The target is an enzyme of the 4-oxalocrotonate tautomerase family, or possibly one domain of it. The binding site takes in its N-terminal helical stretch, several nearby loops and its C-terminal tail.

Target sequence: MKKNKEGIKHHFKSYINCYNLWSKLLMSQIKIYALNQTISQFRPRLSEAIHQALVTSLAYPIEKKFQRFIPMEPENFVYPDDRSDHYVIIEISMFEGRSIEAKQKLIQTIFSNIQNLCDISPQDIEITIFETPKNHWGIRGKNADELELNYHVNV

The starting design is an 84-residue minibinder with three helices: PTKKEKVNALLNEMMKKVEKKLSKHASTPEDDTKANEALNDELWDLYEDFAEKAIKEHGVTEDEVEAYVDAGFAALFKAMMALF

Predicted structure:
Amino acid sequence: MKKNKEGIKHHFKSYINCYNLWSKLLMSQIKIYALNQTISQFRPRLSEAIHQALVTSLAYPIEKKFQRFIPMEPENFVYPDDRSDHYVIIEISMFEGRSIEAKQKLIQTIFSNIQNLCDISPQDIEITIFETPKNHWGIRGKNADELELNYHVNV
Amino acid sequence: PTKKEKVNALLNEMMKKVEKKLSKHASTPEDDTKANEALNDELWDLYEDFAEKAIKEHGVTEDEVEAYVDAGFAALFKAMMALF
Repeated sequence: MKKNKEGIKHHFKSYINCYNLWSKLLMSQIKIYALNQTISQFRPRLSEAIHQALVTSLAYPIEKKFQRFIPMEPENFVYPDDRSDHYVIIEISMFEGRSIEAKQKLIQTIFSNIQNLCDISPQDIEITIFETPKNHWGIRGKNADELELNYHVNV
Repeated sequence: PTKKEKVNALLNEMMKKVEKKLSKHASTPEDDTKANEALNDELWDLYEDFAEKAIKEHGVTEDEVEAYVDAGFAALFKAMMALF
């Protein structure tokens, strides 16, 4: 036990440090507002651009896409003349806990991905992030901080 | 119960405690080094408690302890990834 304790401790520390999954567990809910024509033309590419940014910037699970595209009639979508008809507003609700740097990277990656996949200028994209404590987020019938994992290990 | 069943029961007891500590830590900013080290120390204590009992009370080898714990964390990570 003592002779191998430091080796076991190193293995355990490395494992936990590499897989501190609770601090990286993230739920996101995304709203995308644009003119109906813009959504009709770009929705699949916008969807992928935004989701890829979450995956690459936050290590977000690739299978957990939660997006709502809200098409706007022109009379209901008011913005200054220095935006084009491709103007897109993106609202991201997510759990608290990610670093300032990670969130800044997310925003910049969204700009880059949308420009690359859709040819929509960053001038026409506006992004806000709304962080929520887990105890203010209801999911699977509970507050998110009260969710329990149902698993059993049988080695 | 068999040796395997007894050790799995100990492992699942440890993993439930691990899960609770990780869940409470989830609202901590990821760059809070002091909180992260405190969590690591707490999880290390849980590991040592499991290992001591499994080895002394059930004849598990040190290599087997590592295999049990690896399987426990793999199952936990899989369940966590499916949670949301």

All structures and binding effects here are computed, and would need experiments to confirm them. Each mutant is compared with the template, the best design so far. Residues belong to the binder unless marked as the target's.

What do M15N, L22M, S27W and A79T do together? M15 lies against target Y151, A79 against target L149 and Y151, S27 grazes target K134, and L22 has no consistent partner.

Result: The mutant scores below the template and cannot be placed reliably on the target. Putting polar side chains at two nonpolar contacts may be costly.

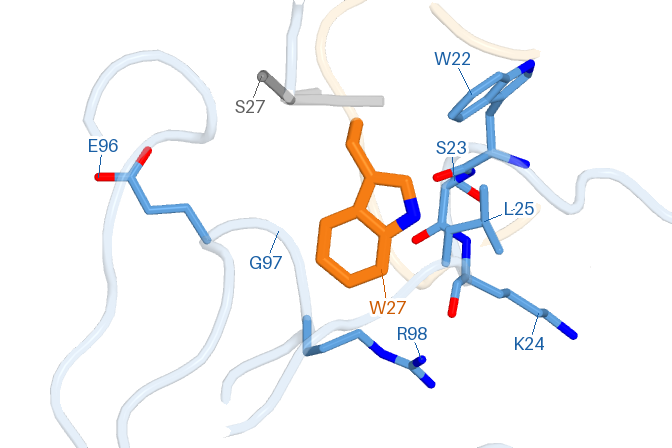
S27W overlaid on the template's pose near target W22, K24 and R98, with the old side chain gray, the new one orange and target residues blue. The close-ups each come from a single predicted structure, whose polar contacts are dashed; a bond that most other predictions lack is treated as absent in the text.

What about E30D, Y47R and F84Y? E30 pairs with target R98, Y47 covers target I8 and F12, and the terminal F84 sits among target M27, F95, I139 and L147.

Result: This combination is predicted to stabilize the complex and becomes the template. D30 keeps the salt bridge and adds a backbone hydrogen bond to target G97, while Y84 reaches target L26. R47 lies near the like-charged target K5, so not every substitution need be helping.

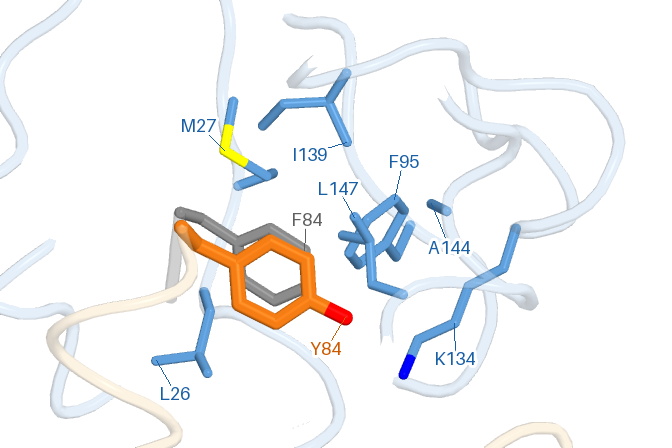
F84Y among target L26, M27, F95, I139 and L147.

How do P29M, N36D, E62D and E66K fare? P29 brushes target K24 and G97, N36 hydrogen-bonds to target N20, E62 touches target I8, and E66 pairs with target K3.

Result: The mutant scores level with the template, which stays. None of the new residues makes a firm contact, suggesting the old contacts are dispensable or offset by new ones elsewhere.

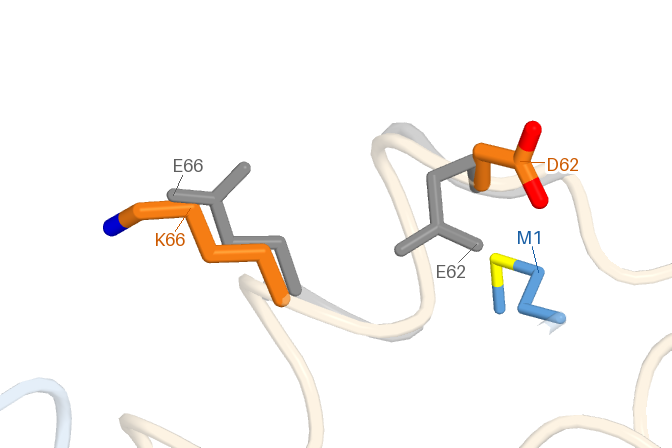
E62D and E66K near target M1, with the old binder overlaid on the new pose.

What happens with H25Q, L39F, N40M and L43A? H25 and L39 skim target N20, N40 meets target K13 and N17, and L43 rests on target F12 and I16.

Result: These are expected to enhance affinity, and all four are carried forward. Q25 hydrogen-bonds to target N20, F39 and M40 both cover target I16, and A43 still touches target F12. Larger side chains at 39 and 40 may compensate for the smaller one at 43.

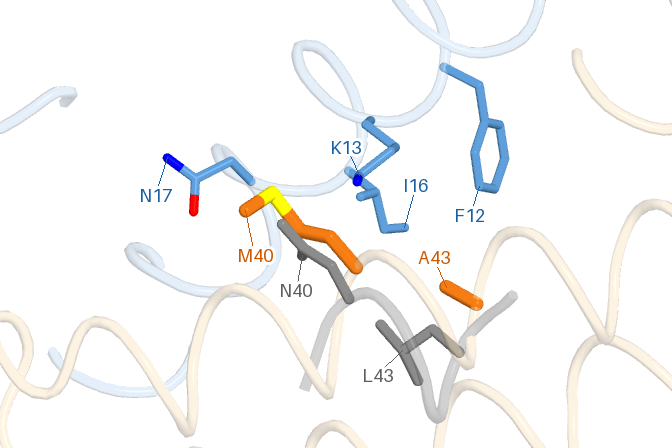
N40M and L43A beside target F12, K13, I16 and N17.

Where do L22M, A43M and Y84Q lead? L22 contacts target Y19, A43 contacts target F12, and Y84 fills the hydrophobic pocket around target F95.

Result: The mutant scores far below the template. Both methionines keep their partners, but Q84 loses target M27, F95, I139 and L147, making the vacated pocket a likely cause.

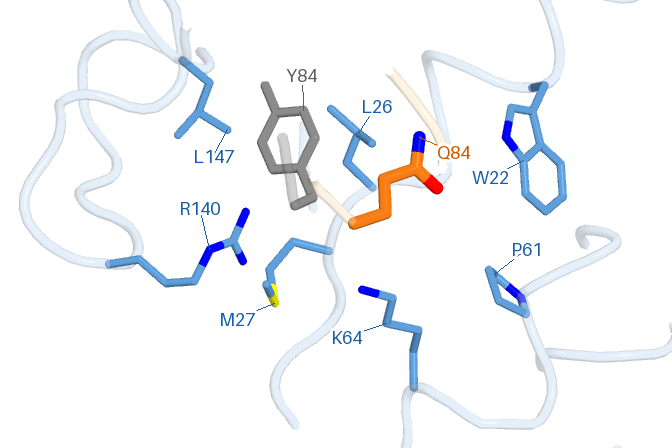
Y84Q near target L26, M27, K64 and L147.

What is the effect of E19R, F77Y and A79T? E19 touches target L149, F77 lies against target Y19, W22 and E63, and A79 meets target Y151.

Result: The trio is predicted to destabilize the complex. R19 hydrogen-bonds to the backbone of target Y151 and Y77 to target E63, but N8 loses its bond to target N154. The new bonds may not repay the cost of shedding water.

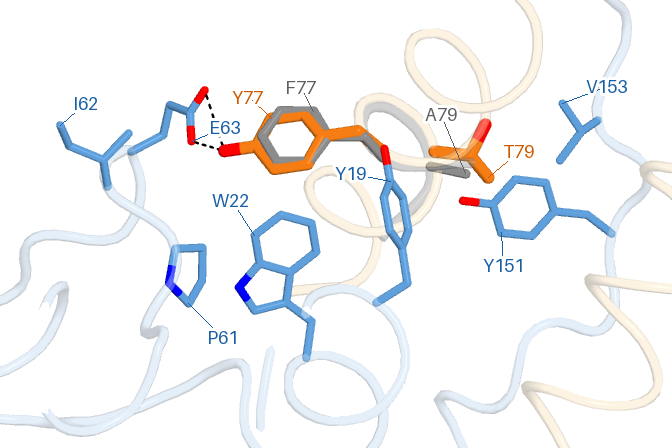
F77Y and A79T near target Y19, W22, E63 and Y151.

How does the interface respond to L22W, A26Y, R47F and A79I? The old residues touch target Y19, S23, F12 and Y151, respectively.

Result: Predicted affinity falls sharply, and no dependable binding mode emerges. Three of the substitutions add considerable bulk, so crowding is plausible.

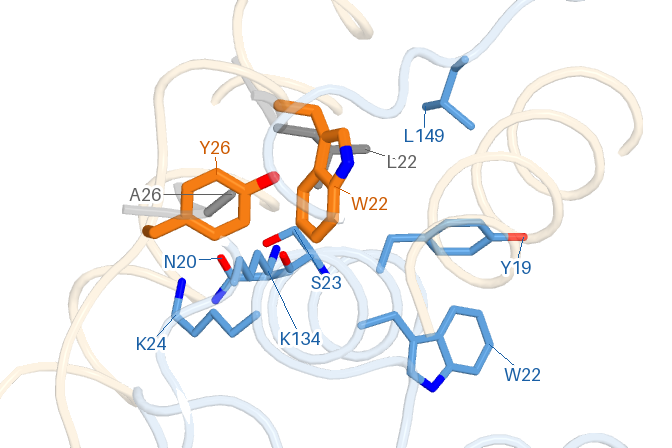
A26Y and L22W overlaid on the template's pose near target Y19, N20 and S23.

What does L83A do alone? L83, at the end of the third helix, lies along target L147, E148 and L149, and its backbone bonds to target R140.

Result: It is expected to reduce affinity. A83 keeps the backbone bond but loses all three packing partners, which suggests the leucine side chain matters.

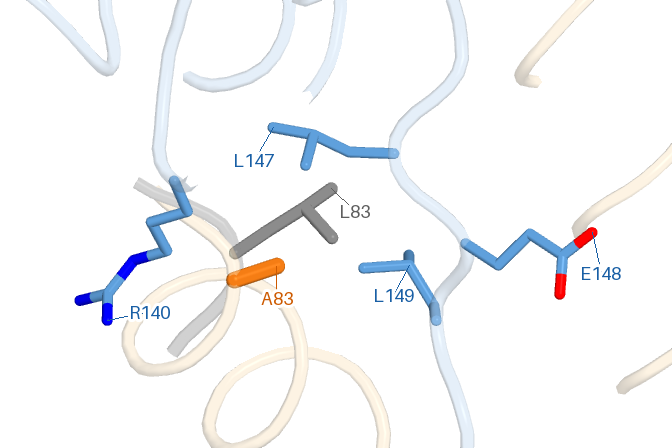
L83A beside target R140, L147, E148 and L149.

What comes of Q25H, M40N, A43V and Y84F? Q25 bonds to target N20, M40 spans target K13, I16 and N17, A43 touches target F12, and Y84 occupies its pocket.

Result: A large destabilization of the complex is predicted. H25 loses the hydrogen bond and N40 loses target I16, although V43 reaches it and F84 keeps its neighbors. Undoing three earlier substitutions together may add up to the loss.

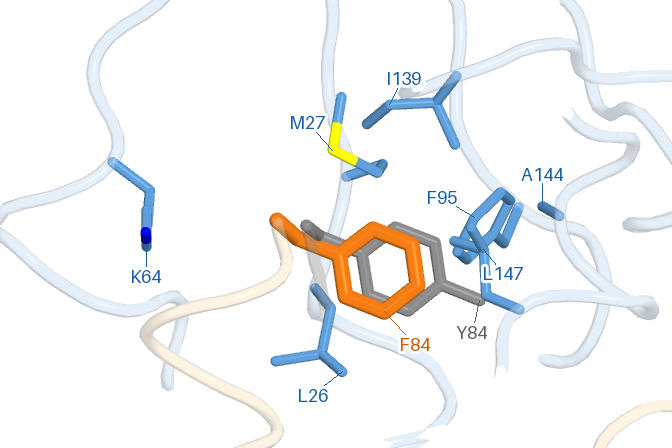
Y84F among target L26, M27, F95 and I139.

How about D31E, R47Y, Y68F and Y84F? D31 touches target S99, R47 target F12 and Y68 target V155, while Y84 sits against target F95 and its neighbors.

Result: This mutant scores below the template. E31 loses its contact, Y47 regains target I8, and both phenylalanines keep their partners. Removing the like-charge pairing at 47 is evidently not enough to offset the rest.

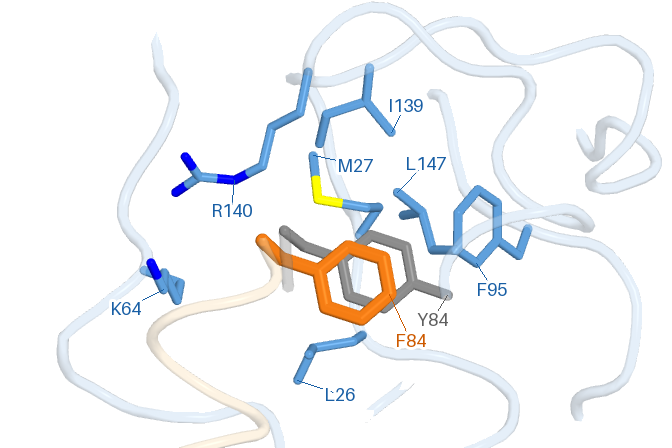
Y84F near target M27, F95, R140 and L147.

What if A79R is made by itself? A79 presents just a methyl group to target Y151.

Result: The substitution is expected to reduce affinity greatly, even though R79 adds target L149 and a hydrogen bond to the backbone of target N150. A long, charged side chain probably fits poorly where the target's tail lies against this helix.

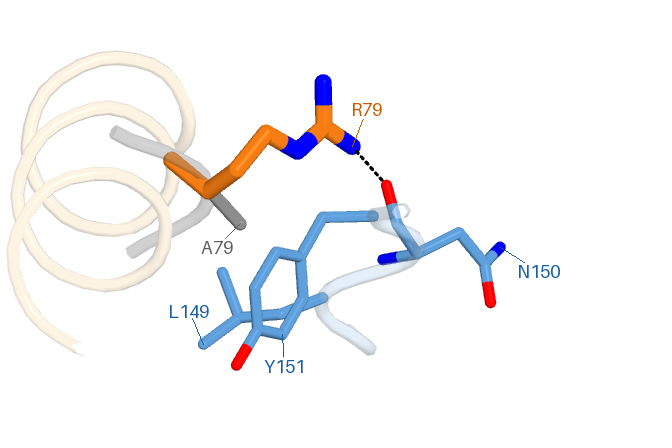
A79R beside target L149, N150 and Y151.

What does Y84F do in isolation? Y84 contacts target L26, M27, F95, I139 and L147.

Result: Removing the hydroxyl is predicted to destabilize the complex. F84 touches the same five residues, so the local contacts do not explain the preference for tyrosine.

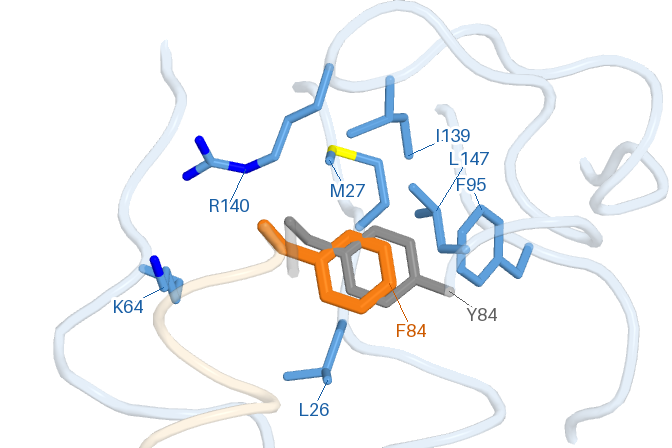
Y84F with target L26, M27, F95, I139 and L147.

How do N36S, D41N and A43I compare? N36 bonds to target N20, D41 forms a salt bridge with target K13, and A43 faces target F12.

Result: They score below the template. S36 loses contact, N41 trades the salt bridge for a hydrogen bond to target K9, and I43 gains no partner. Weaker polar pairing or crowding at 43 could be responsible.

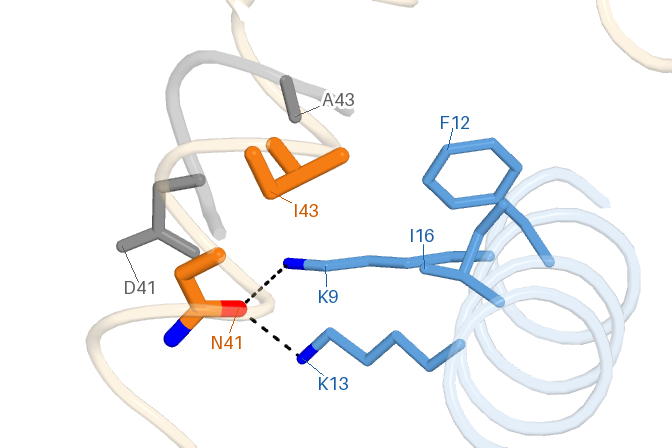
A43I and D41N near target K9, F12, K13 and I16.

What does L22Q change? L22, on the first helix, rests against target Y19.

Result: The mutant scores above the template and replaces it. Q22 keeps that contact and adds a hydrogen bond to target N20, while E19 now bonds to target Y151. Glutamine seems suited to a spot with both an aromatic ring and an amide within reach.

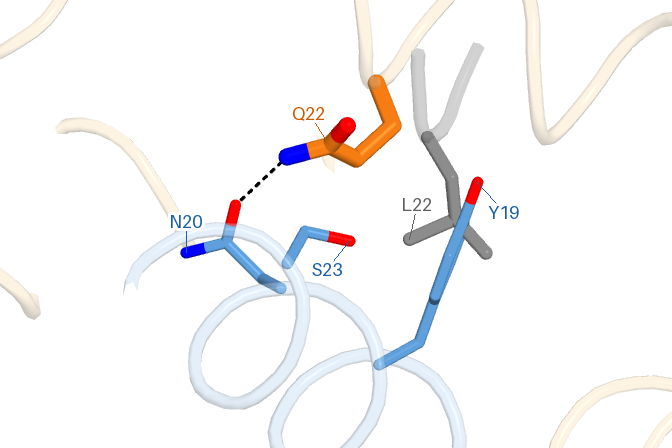
L22Q beside target Y19, N20 and S23.

What follows from M15Y, E19M, E66Q and F77I? M15 grazes target Y151, E19 bonds to it, E66 brushes target I8, and F77 contacts target Y15, C18, Y19 and W22.

Result: Affinity is expected to drop. Y15 and M19 both lie against target Y151, but the hydrogen bond is gone, and I77 loses target Y15 and C18. Isoleucine may cover this aromatic patch less well than a ring.

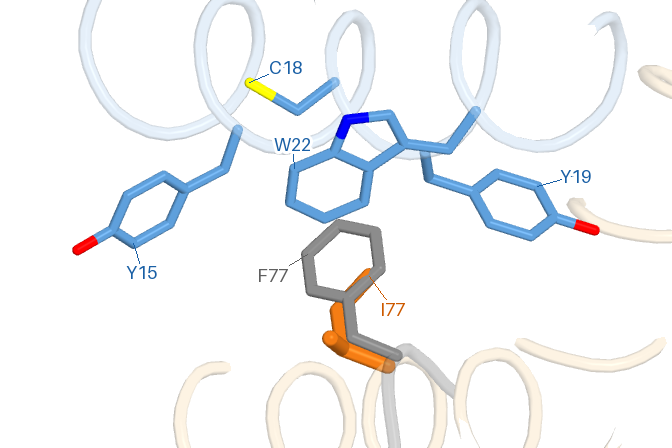
F77I facing target Y15, C18, Y19 and W22.

What about N8Y, N36Y, E62D and Y68E? N8 bonds to target N154 and V155, N36 bonds to target N17 and N20, Y68 touches target V155, and E62 has no regular partner.

Result: The set scores far below the template, with no trustworthy placement on the target. Replacing two hydrogen-bonding asparagines with rings and putting a charge beside a valine could each contribute.

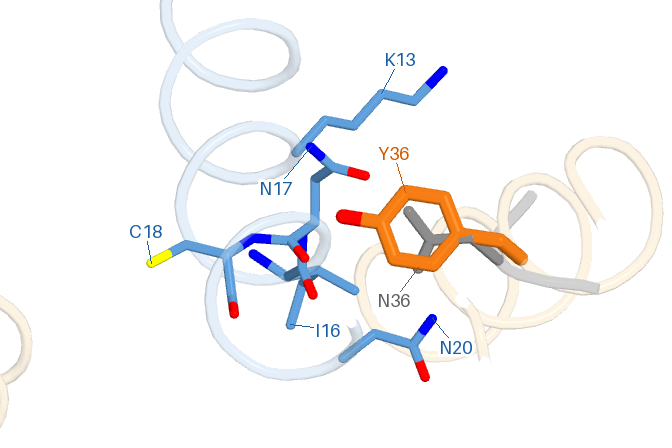
N36Y overlaid on the template's pose near target I16, N17 and N20.

What does F39L do on its own? F39 lies across target I16, Y19 and N20.

Result: Predicted affinity is essentially unchanged, and the template keeps F39. L39 still touches target I16 and N20, so a ring appears unnecessary here.

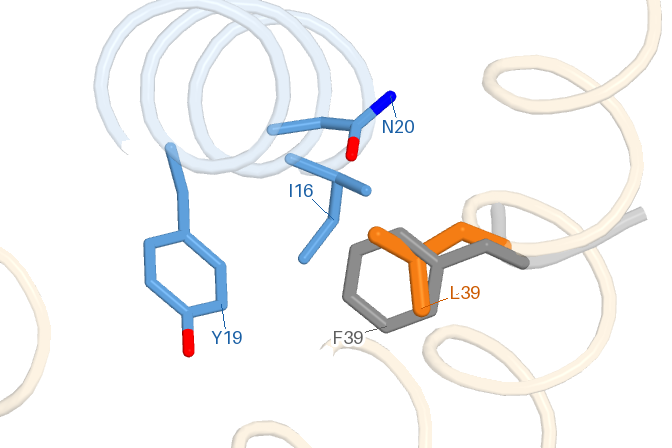
F39L beside target I16, Y19 and N20.

And F39W with E62N and L76A? F39 covers that same patch, E62 makes no lasting contact, and L76 sits against target Y19 and Y151.

Result: These are predicted to destabilize the complex strongly. All three positions keep the same partners or lack of them, so the contacts give no clear cause. Tryptophan may be too large, or alanine may leave a gap.

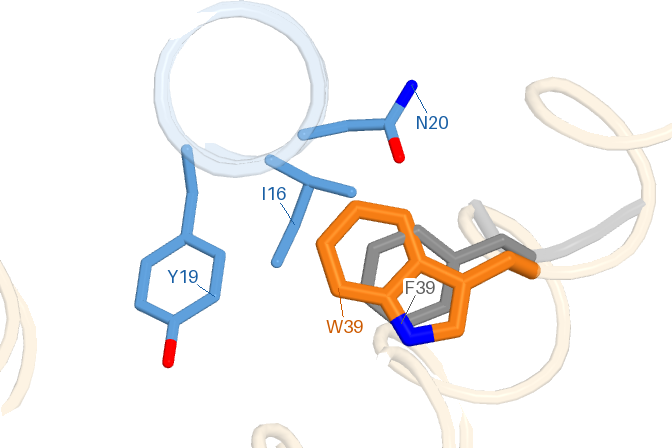
F39W beside target I16, Y19 and N20.

How does Y84F behave in the template that carries Q22? Y84 again contacts target L26, M27, F95, I139 and L147.

Result: It scores far below the template. F84 retains all five and adds a backbone hydrogen bond to target K64, so the preference for tyrosine recurs without an evident structural reason.

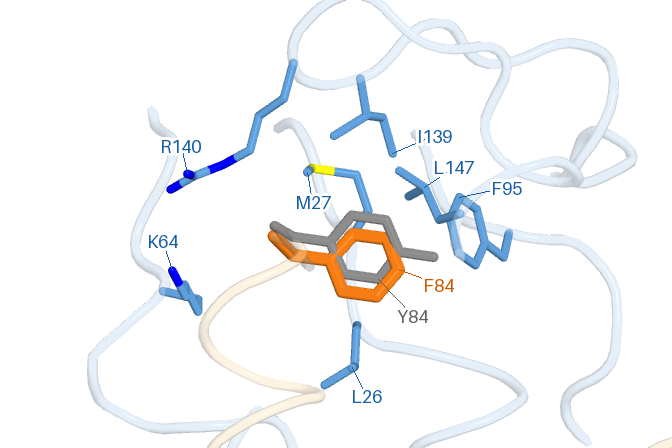
Y84F near target L26, K64, F95 and L147.

The best design overall carries L22Q, H25Q, E30D, L39F, N40M, L43A, Y47R and F84Y. It scores far above the start and has a confidently modelled interface.

Final sequence: PTKKEKVNALLNEMMKKVEKKQSKQASTPDDDTKANEAFMDEAWDLREDFAEKAIKEHGVTEDEVEAYVDAGFAALFKAMMALY

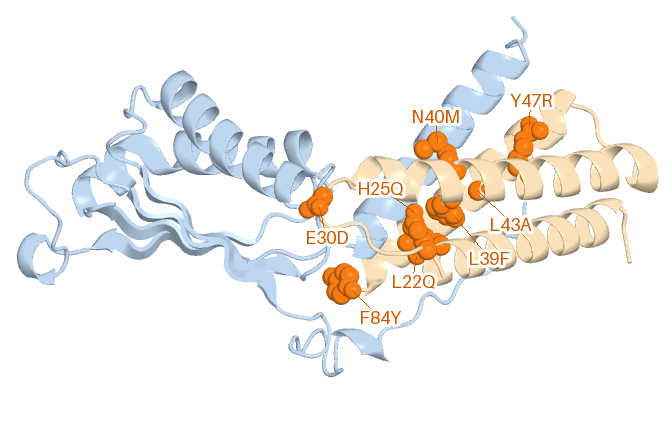
The whole final complex, with the target pale blue, the binder pale orange and side chains that differ from the start as orange spheres.

For this target, the predictions favor a hydrophobic third helix ending in L83 and Y84. Single substitutions support leucine over alanine at 83, tyrosine over phenylalanine at 84, alanine over arginine at 79, and glutamine over leucine at 22, beside target Y19 and N20. At 39, phenylalanine and leucine serve about equally.

The evidence elsewhere is less direct. F73, L76, F77, M80 and M81 cover the target's aromatic helix face, while M40, A43 and W44 line the stretch from target I8 to N17. N8 and N12 hydrogen-bond to the target's tail, and Q25 and N36 to target N20. In the final model, acidic D32 and E48 pair with target R98 and K5.

The predictions argue against giving up the ring at 84 or introducing several bulky residues at once. Larger residues at 43 also appear only in lower-scoring mutants, though never alone. An added hydrogen bond does not guarantee better predicted binding.